Scientist: An isoleucine on one target helix meets this nanobody's framework rather than its binding loops. The target is cytochrome b-c1 complex subunit 7 from Dermatophagoides pteronyssinus.

Target sequence: MVHLTKTLRFINNPGFRKFYYGLQGYNKYGLYYDDFYDYTDPAHLEAVRRLPPDLYDQHTYRVIRASQLEITKQFLPKEQWPSYEEDMDKGRFLTPYLDEVMKEKKEKEEWVNFLSKD

Starting nanobody: EVQLLESGGGLVQPGGSLRLSCAASGFTFSDYAMSWVRQAPGKGPEWVSGISPRTGRAYYARSVKGRFTISRDNSKNTLYLQMNSLRAEDTAVYYCARVELYRDGSGHYRRKAYRGQGTLVTVSS

Folding the sequences together gives this model.
């Protein structure tokens, strides 16, 4: 059966990604995709440490605002919700730094493996 | 283990002042935004104030702006709330809170809030 392959292509197309973004609902709290990172992962923490101060302050503001909205059981006004396109552009603010950290980690592991192998 | 311990509550007259403290342990305090949340008897929780981790930029609910000051001392792992010009409607249990946003293994966002046991503030003549 080839149904799985067709399903994977459907899931990965831009139309489905935009639809799925709307279902998740985190934009109603004014959050971006990269506002959700793993506080326990050293790579994520290092990437966050490298953020320019303005991006870090904007991220922190969005988190605090979202916390307030959740506690008061409110959403932002609909005109203030980030769009899918905005999230794909501005909402990937951590990704370049995380990619850099992960590249460095991979290079270090390859060097260590080379030194310790036959 | 994440632990948050609030202190400094008590009985105070209207117009008076109190300073609340929250001792944090079990996590890198300086990495997290922190907030104060209060809950009056018979009411739902109300967000009071929040503070950013690196810059200390502070945010306030309209009901407390100008009267309360949030601050943090990252070297002491301690969050503070200076409450001035207290009113009867400020009577509540005050909680120190850490908010964490994360994605689970399927990519769905999750929210986790750690709160202490709270400290009671009573404003009464």
């Amino acid at each position: 059966m080839v149904h799985l392959t067709k399903t994977l292509r459907f899931i990965n197309n831009p139309g489905f990604r935009k639809f799925y973004y709307g279902l998740q609902g985190y934009n109603k709290y004014g959050l971006y995709y990269d506002d959700f990172y793993d506080y326990t992962d050293p790579a994520h923490l290092e990437a966050v440490r490298r953020l320019p101060p303005d991006l870090y302050d904007q991220h922190t503001y969005r988190v605090i605002r979202a916390s307030q909205l959740e506690i008061t059981k409110q959403f932002l006004p609909k005109e203030q919700w980030p769009s899918y396109e905005e999230d794909m552009d501005k909402g990937r603010f951590l990704t370049p730094y995380l990619d850099e950290v992960m590249k460095e980690k991979k290079e270090k592991e390859e060097w260590v493996n080379f030194l310790s192998k036959d | 283990e994440v632990q948050l311990l609030e202190s400094g509550g008590g009985l105070v007259q209207p117009g008076g002042s109190l300073r609340l403290s929250c001792a944090a342990s079990g996590f890198t305090f300086s990495d997290y935004a922190m907030s104060w949340v209060r809950q009056a008897p018979g009411k739902g929780p109300e967000w009071v104030s929040g503070i950013s981790p690196r810059t200390g930029r502070a945010y306030y609910a309209r009901s407390v702006k100008g009267r309360f000051t949030i601050s943090r001392d990252n070297s002491k792992n301690t969050l503070y709330l200076q409450m001035n010009s207290l009113r009867a409607e400020d009577t509540a249990v005050y909680y120190c809170a850490r908010v964490e946003l994360y994605r689970d293994g399927s990519g769905h966002y999750r929210r986790k809030a750690y709160r202490g046991q709270g400290t009671l503030v009573t404003v009464s003549s």

Numbering runs sequentially along each chain, with no antibody scheme. How do the two fit together?

Colleague: That isoleucine is target I71, which lies against binder V37, P45 and W47. The CDR1 and CDR2 loops cover the helical stretch from target Y56 to I64, while CDR3 reaches an aromatic patch around target Y26, Y33 and F36. All structures and outcomes here are computational estimates, and none has been measured.

Scientist: The first round is S52L in CDR2, where the serine rests against target T60. What happens?

Colleague: It ranks far worse, so the starting sequence remains the working design. No reliable binding arrangement is predicted, perhaps because leucine needs more room than the helix leaves.

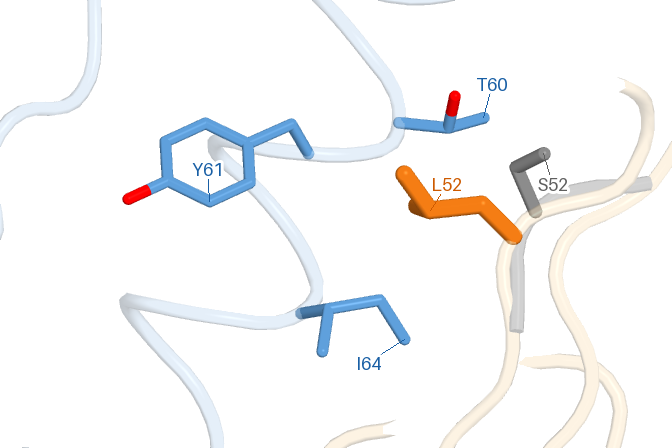
Binder S52L is shown with the old side chain gray, the new one orange, and target T60, Y61 and I64 blue. Only one of the repeated predictions is pictured each time, with dashes for its possible hydrogen bonds; the text goes by what most predictions agree on, which may be fewer bonds.

Scientist: In CDR3, R111 packs against target E70 and forms a salt bridge with it. What about R111H?

Colleague: The ranking hardly moves, and arginine stays. Histidine touches target Y29 and E70 without the salt bridge. A new one between binder D31 and target R49 may help compensate.

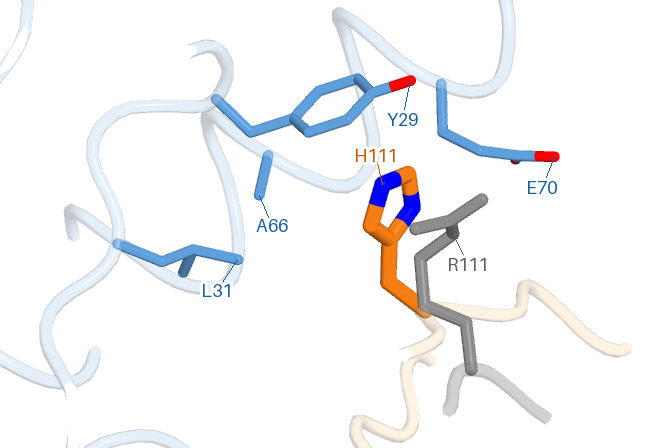
Binder R111H appears beside target Y29, L31, A66 and E70.

Scientist: T55 in CDR2 leans on target D57 and hydrogen bonds to it. How does T55S fare?

Colleague: It ranks better and enters the working design. Serine keeps the hydrogen bond without the packing, suggesting that the hydroxyl is the useful part and threonine's methyl sits awkwardly beside the carboxylate.

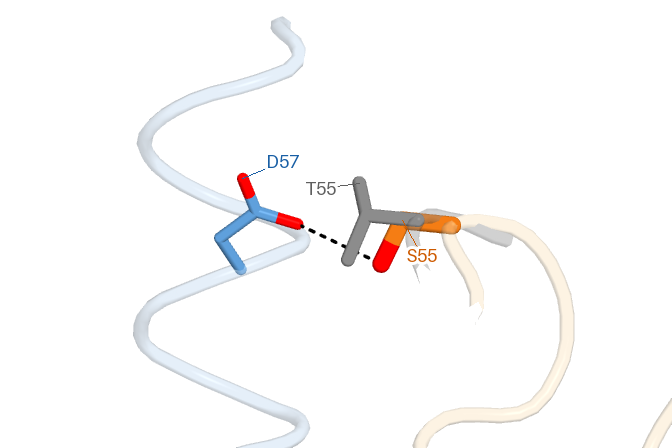
Binder T55S is drawn with target D57.

Scientist: A33 in CDR1 touches target I64. What does A33V do?

Colleague: The design ranks better, so valine is carried forward with S55. It contacts target T60, V63 and I64, and its small hydrophobic branches probably fill space that alanine leaves open.

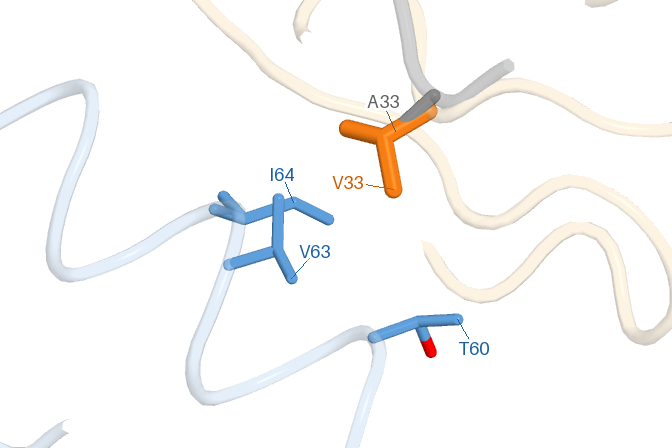
Binder A33V faces target T60, V63 and I64.

Scientist: R57 in CDR2 only grazes target D57. And R57N?

Colleague: That ranks about level and isn't kept. Asparagine brushes target D57 and I64. The CDR3 backbone gains hydrogen bonds to target Y20 and Q24, while some framework packing on target I71 disappears, so the changes may cancel.

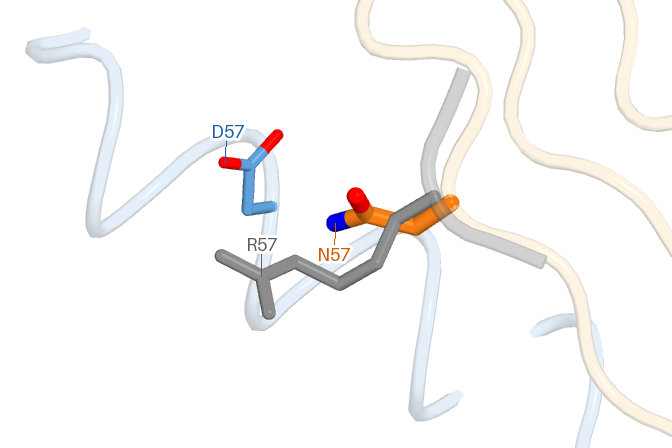
Binder R57N is shown near target D57.

Scientist: G50, also in CDR2, makes faint contact with target I64. How about G50F?

Colleague: It ranks far worse, and glycine remains. The complex has no dependable predicted pose. A plausible reading is that the ring cannot fit between the nanobody and the helix.

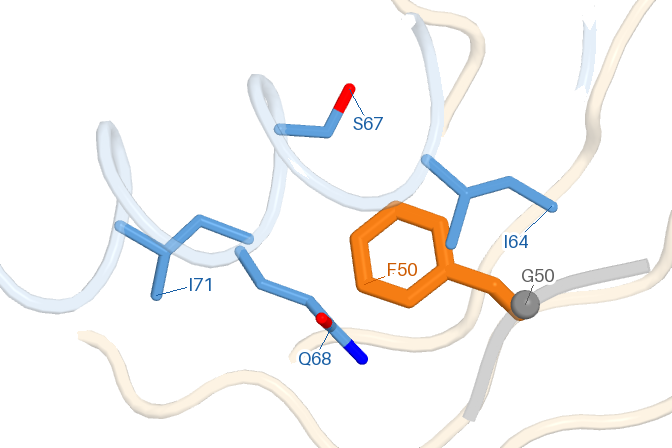
Binder G50F appears with target I64, S67, Q68 and I71.

Scientist: V99 in CDR3 now sits against target V63 and S67. Where does V99I land?

Colleague: In about the same place, so valine stays. Isoleucine touches the same residues, and its extra carbon apparently adds little.

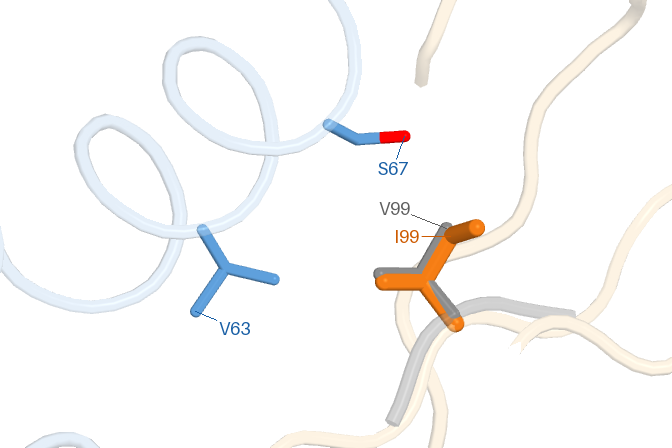
Binder V99I is drawn beside target V63 and S67.

Scientist: Y59 in CDR2 lies against target Y61 and I64. What comes of Y59W?

Colleague: The substitution ranks far worse and is dropped. Tryptophan keeps those partners, but binder V33 loses target T60, and binder V37 and P45 lose target I71. The larger ring may shift the nanobody, though the same losses accompany R57N without a penalty, so they don't fully explain this.

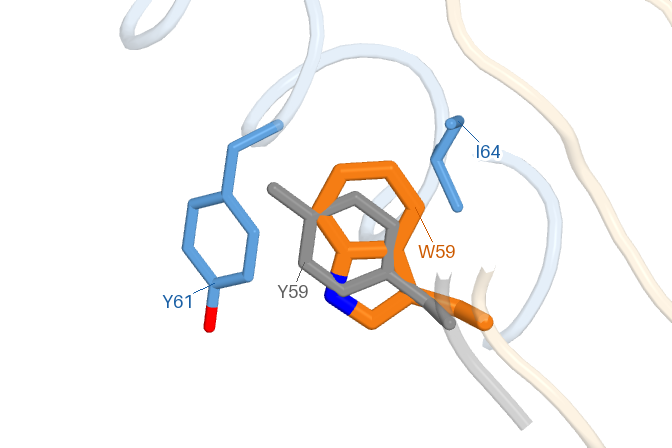
Binder Y59W is shown with target Y61 and I64.

Scientist: R54 in CDR2 contacts target Y56 and hydrogen bonds to the backbone of target V48. What about R54W?

Colleague: Tryptophan ranks worse, leaving arginine in place. It packs against target R49 and Y56, but that probably doesn't repay the lost hydrogen bond, which a long, flexible donor is well placed to make.

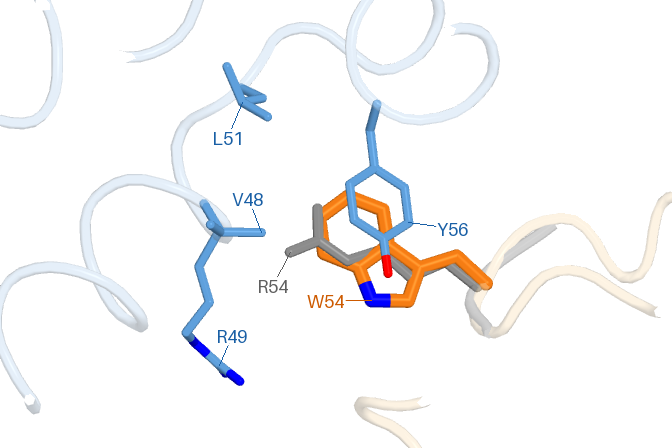
Binder R54W appears among target V48, R49, L51 and Y56.

Scientist: Binder V33 rests on target T60, V63 and I64. How does V33R compare?

Colleague: It ranks far worse and is set aside. Arginine hydrogen bonds to target Y56 and H59 and still touches T60 and V63, but loses I64. Fitting a long, charged side chain into this largely nonpolar spot likely costs more than the bonds return.

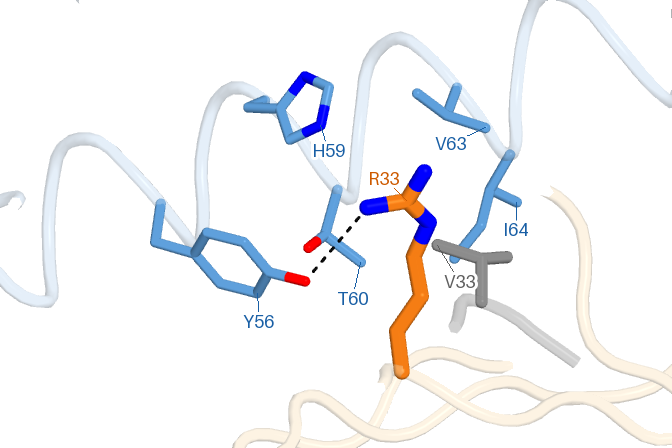
Binder V33R is drawn with target Y56, H59, T60, V63 and I64.

Scientist: Y102 in CDR3 just skims target F36. What is the result of Y102W?

Colleague: A slightly worse ranking, so tyrosine stays. Tryptophan makes only glancing contact with target F36, Y37 and Y39. Binder S55 also loses its hydrogen bond to target D57, which may contribute.

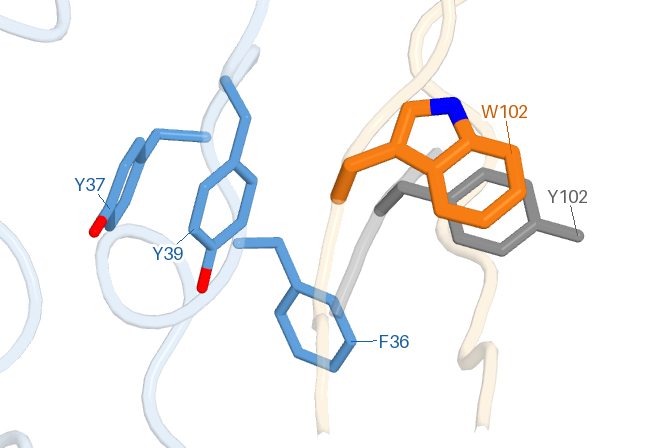
Binder Y102W is shown near target F36, Y37 and Y39.

Scientist: What happens with V33W, replacing the binder valine that meets target T60, V63 and I64?

Colleague: That ranks far worse and isn't adopted. Tryptophan touches the same residues, but binder P53 loses target Y56 and T60, and binder R54 loses its bond to the target backbone. The bulk seems to push CDR2 away.

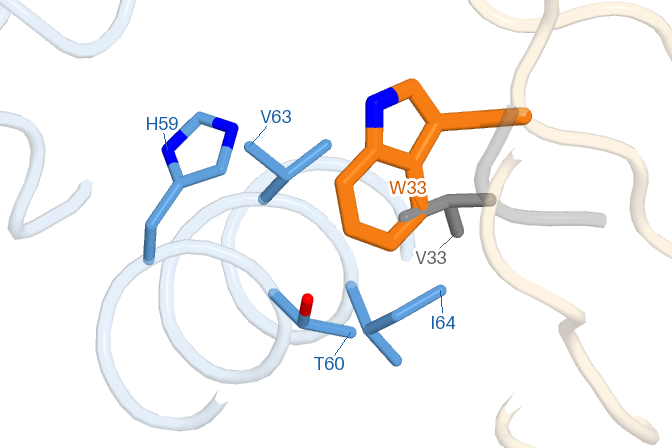
Binder V33W appears beside target H59, T60, V63 and I64.

Scientist: And V33G, at that same spot against target T60, V63 and I64?

Colleague: Glycine ranks far worse too, so valine holds its place. No stable contact remains there, and binder R54 and S55 lose their hydrogen bonds. Together with alanine, arginine and tryptophan, this suggests a space that needs filling but accepts only a compact side chain.

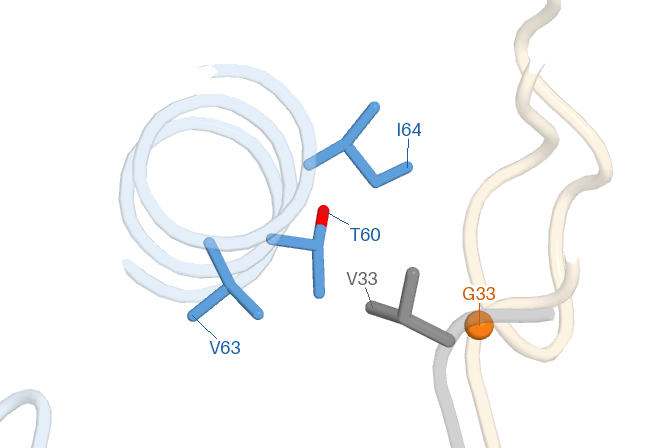
Binder V33G is drawn opposite target T60, V63 and I64.

Scientist: Y109 in CDR3 lies against target Q24, Y26, Y33 and F36. How does Y109L do?

Colleague: Its rank is essentially unchanged, and it isn't carried forward. Leucine contacts target M1, Y26, Y33 and F36, so this patch apparently accepts a nonaromatic hydrophobic partner.

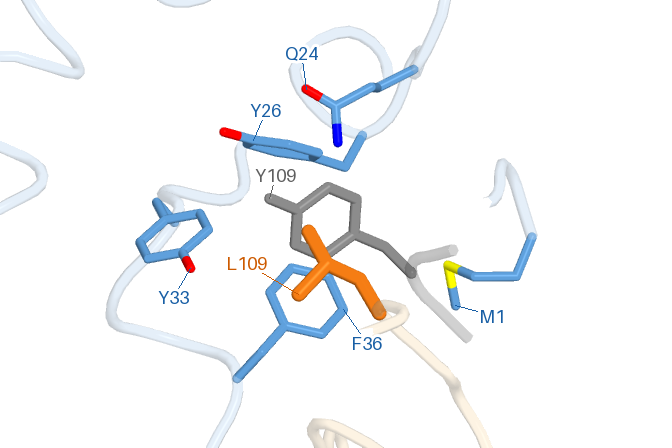
Binder Y109L is shown with target M1, Q24, Y26, Y33 and F36.

Scientist: What about Y109P, replacing that same tyrosine on target Q24, Y26, Y33 and F36?

Colleague: Proline ranks better and joins V33 and S55 in the working design. It touches target Q24, Y26 and F36, and binder L101 gains a backbone-to-backbone hydrogen bond with target Y37. That bond also appears with Y109L and V99I, so it is unlikely to explain the gain alone. Proline may additionally hold the loop in a suitable shape.

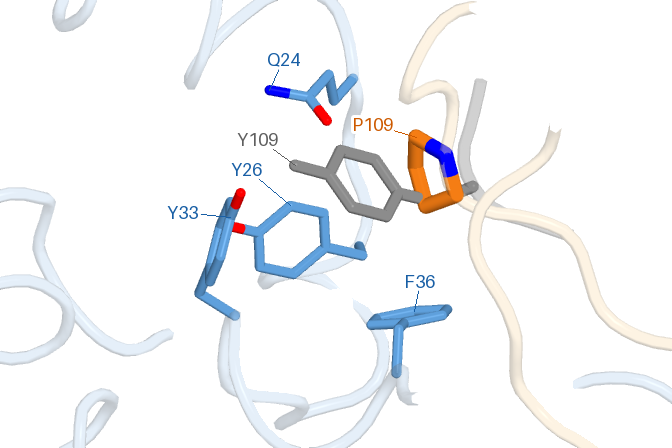
Binder Y109P appears with target Q24, Y26, Y33 and F36.

Scientist: R103 in CDR3 hydrogen bonds to target Q24 and lies along target Y33 and F36. What does R103F give?

Colleague: A design that ranks worse, so arginine is retained. Phenylalanine contacts target Y26, Y33 and F36, but its ring cannot make the hydrogen bond, and binder P109 also loses target Q24. This position probably benefits from combining packing with a polar tip.

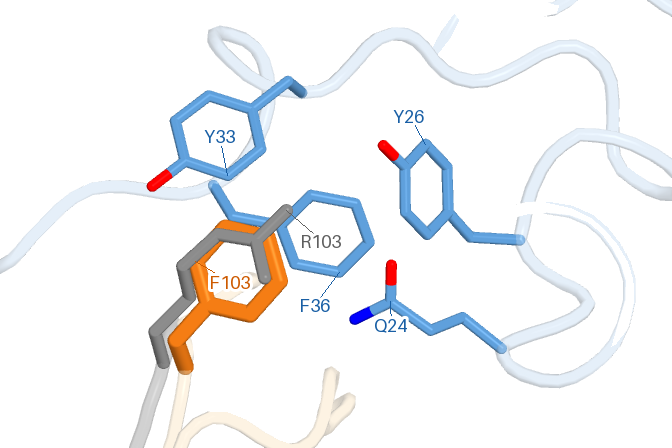
Binder R103F is drawn among target Q24, Y26, Y33 and F36.

Scientist: In the working design, binder R57 now packs against target D57 and forms a salt bridge. How does R57K fare?

Colleague: It ranks worse, and arginine stays. Lysine preserves both interactions, so the local contacts don't explain the drop. Since asparagine is tolerated in the earlier design, a simple charge rule doesn't fit either.

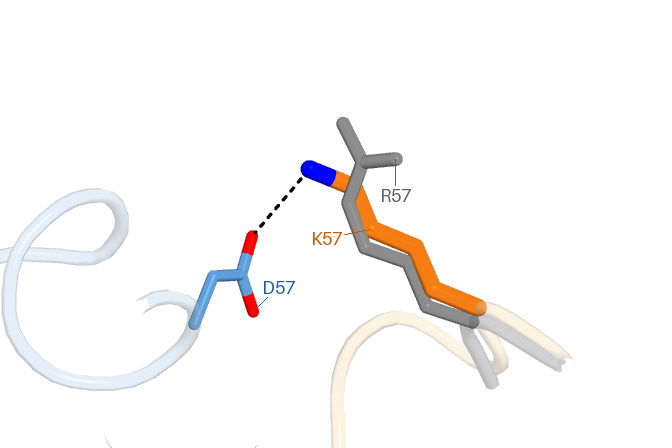
Binder R57K is shown beside target D57.

Scientist: E100 in CDR3 touches target Y39. What about E100V?

Colleague: The two rank about equally, and glutamate remains. Valine also rests on target Y39, suggesting that this contact doesn't depend on negative charge.

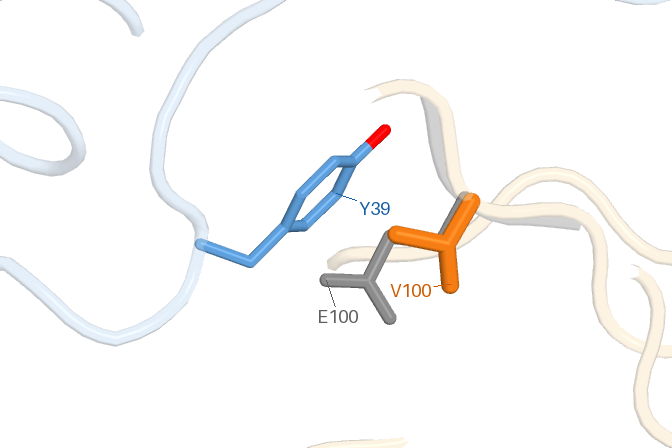
Binder E100V appears next to target Y39.

Scientist: Y32 in CDR1 also lies against target Y39. What happens with Y32I?

Colleague: Isoleucine ranks worse and isn't kept. It has no lasting target contact, and binder L101 loses its bond to target Y37 and its packing on target V63. The shorter, branched side chain probably lacks the ring's reach.

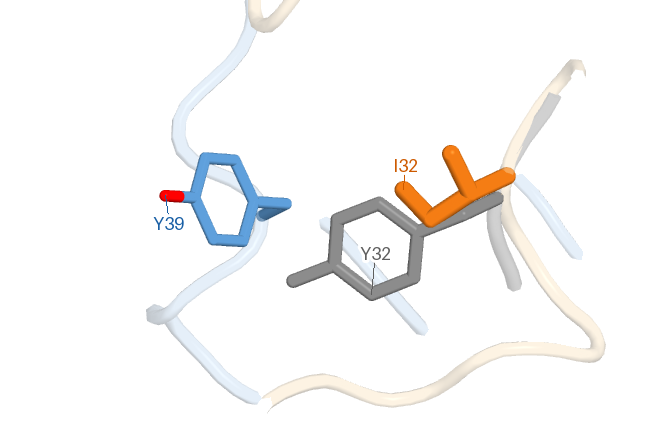
Binder Y32I is drawn with target Y39.

Scientist: Which design comes out best overall?

Colleague: The one carrying A33V/T55S/Y109P. It ranks far better than the start, and its interface is predicted with confidence.

Final nanobody: EVQLLESGGGLVQPGGSLRLSCAASGFTFSDYVMSWVRQAPGKGPEWVSGISPRSGRAYYARSVKGRFTISRDNSKNTLYLQMNSLRAEDTAVYYCARVELYRDGSGHPRRKAYRGQGTLVTVSS

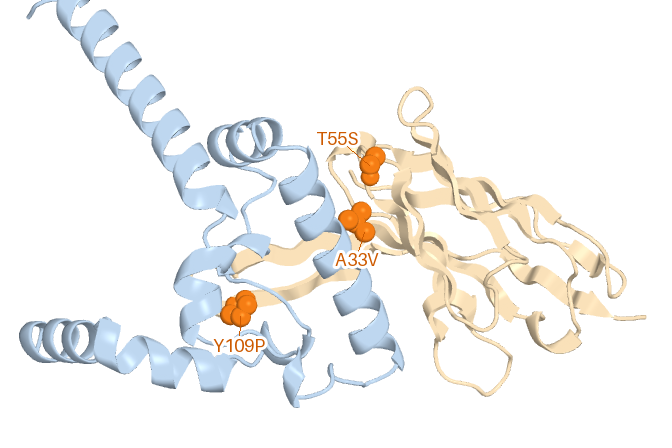
The whole final complex shows the target in pale blue and the binder in pale orange, with the A33V/T55S/Y109P side chains as orange spheres.

Scientist: So what does this target want from a binder?

Colleague: The predictions favor a close fit along the target helix. That means a compact hydrophobic valine at binder position 33 against target T60, V63 and I64, small residues at binder positions 50 and 52, and tyrosine at binder position 59. A small hydroxyl at binder position 55 suits target D57, while binder R54 reaches the backbone of target V48. Framework V37, P45 and W47 cover target I71, though no round varies them.

Around the target's aromatic residues, they favor binder Y32 against target Y39, proline at binder position 109, and binder R103 for both packing and hydrogen bonding. Binder L101, also unvaried, spans target F36 and V63. Binder positions 99, 100 and 111 tolerate the alternatives tried without improving.

They argue against crowding the helix with bulky side chains, emptying binder position 33, or exchanging the hydrogen-bonding binder R54 and R103 for aromatic rings.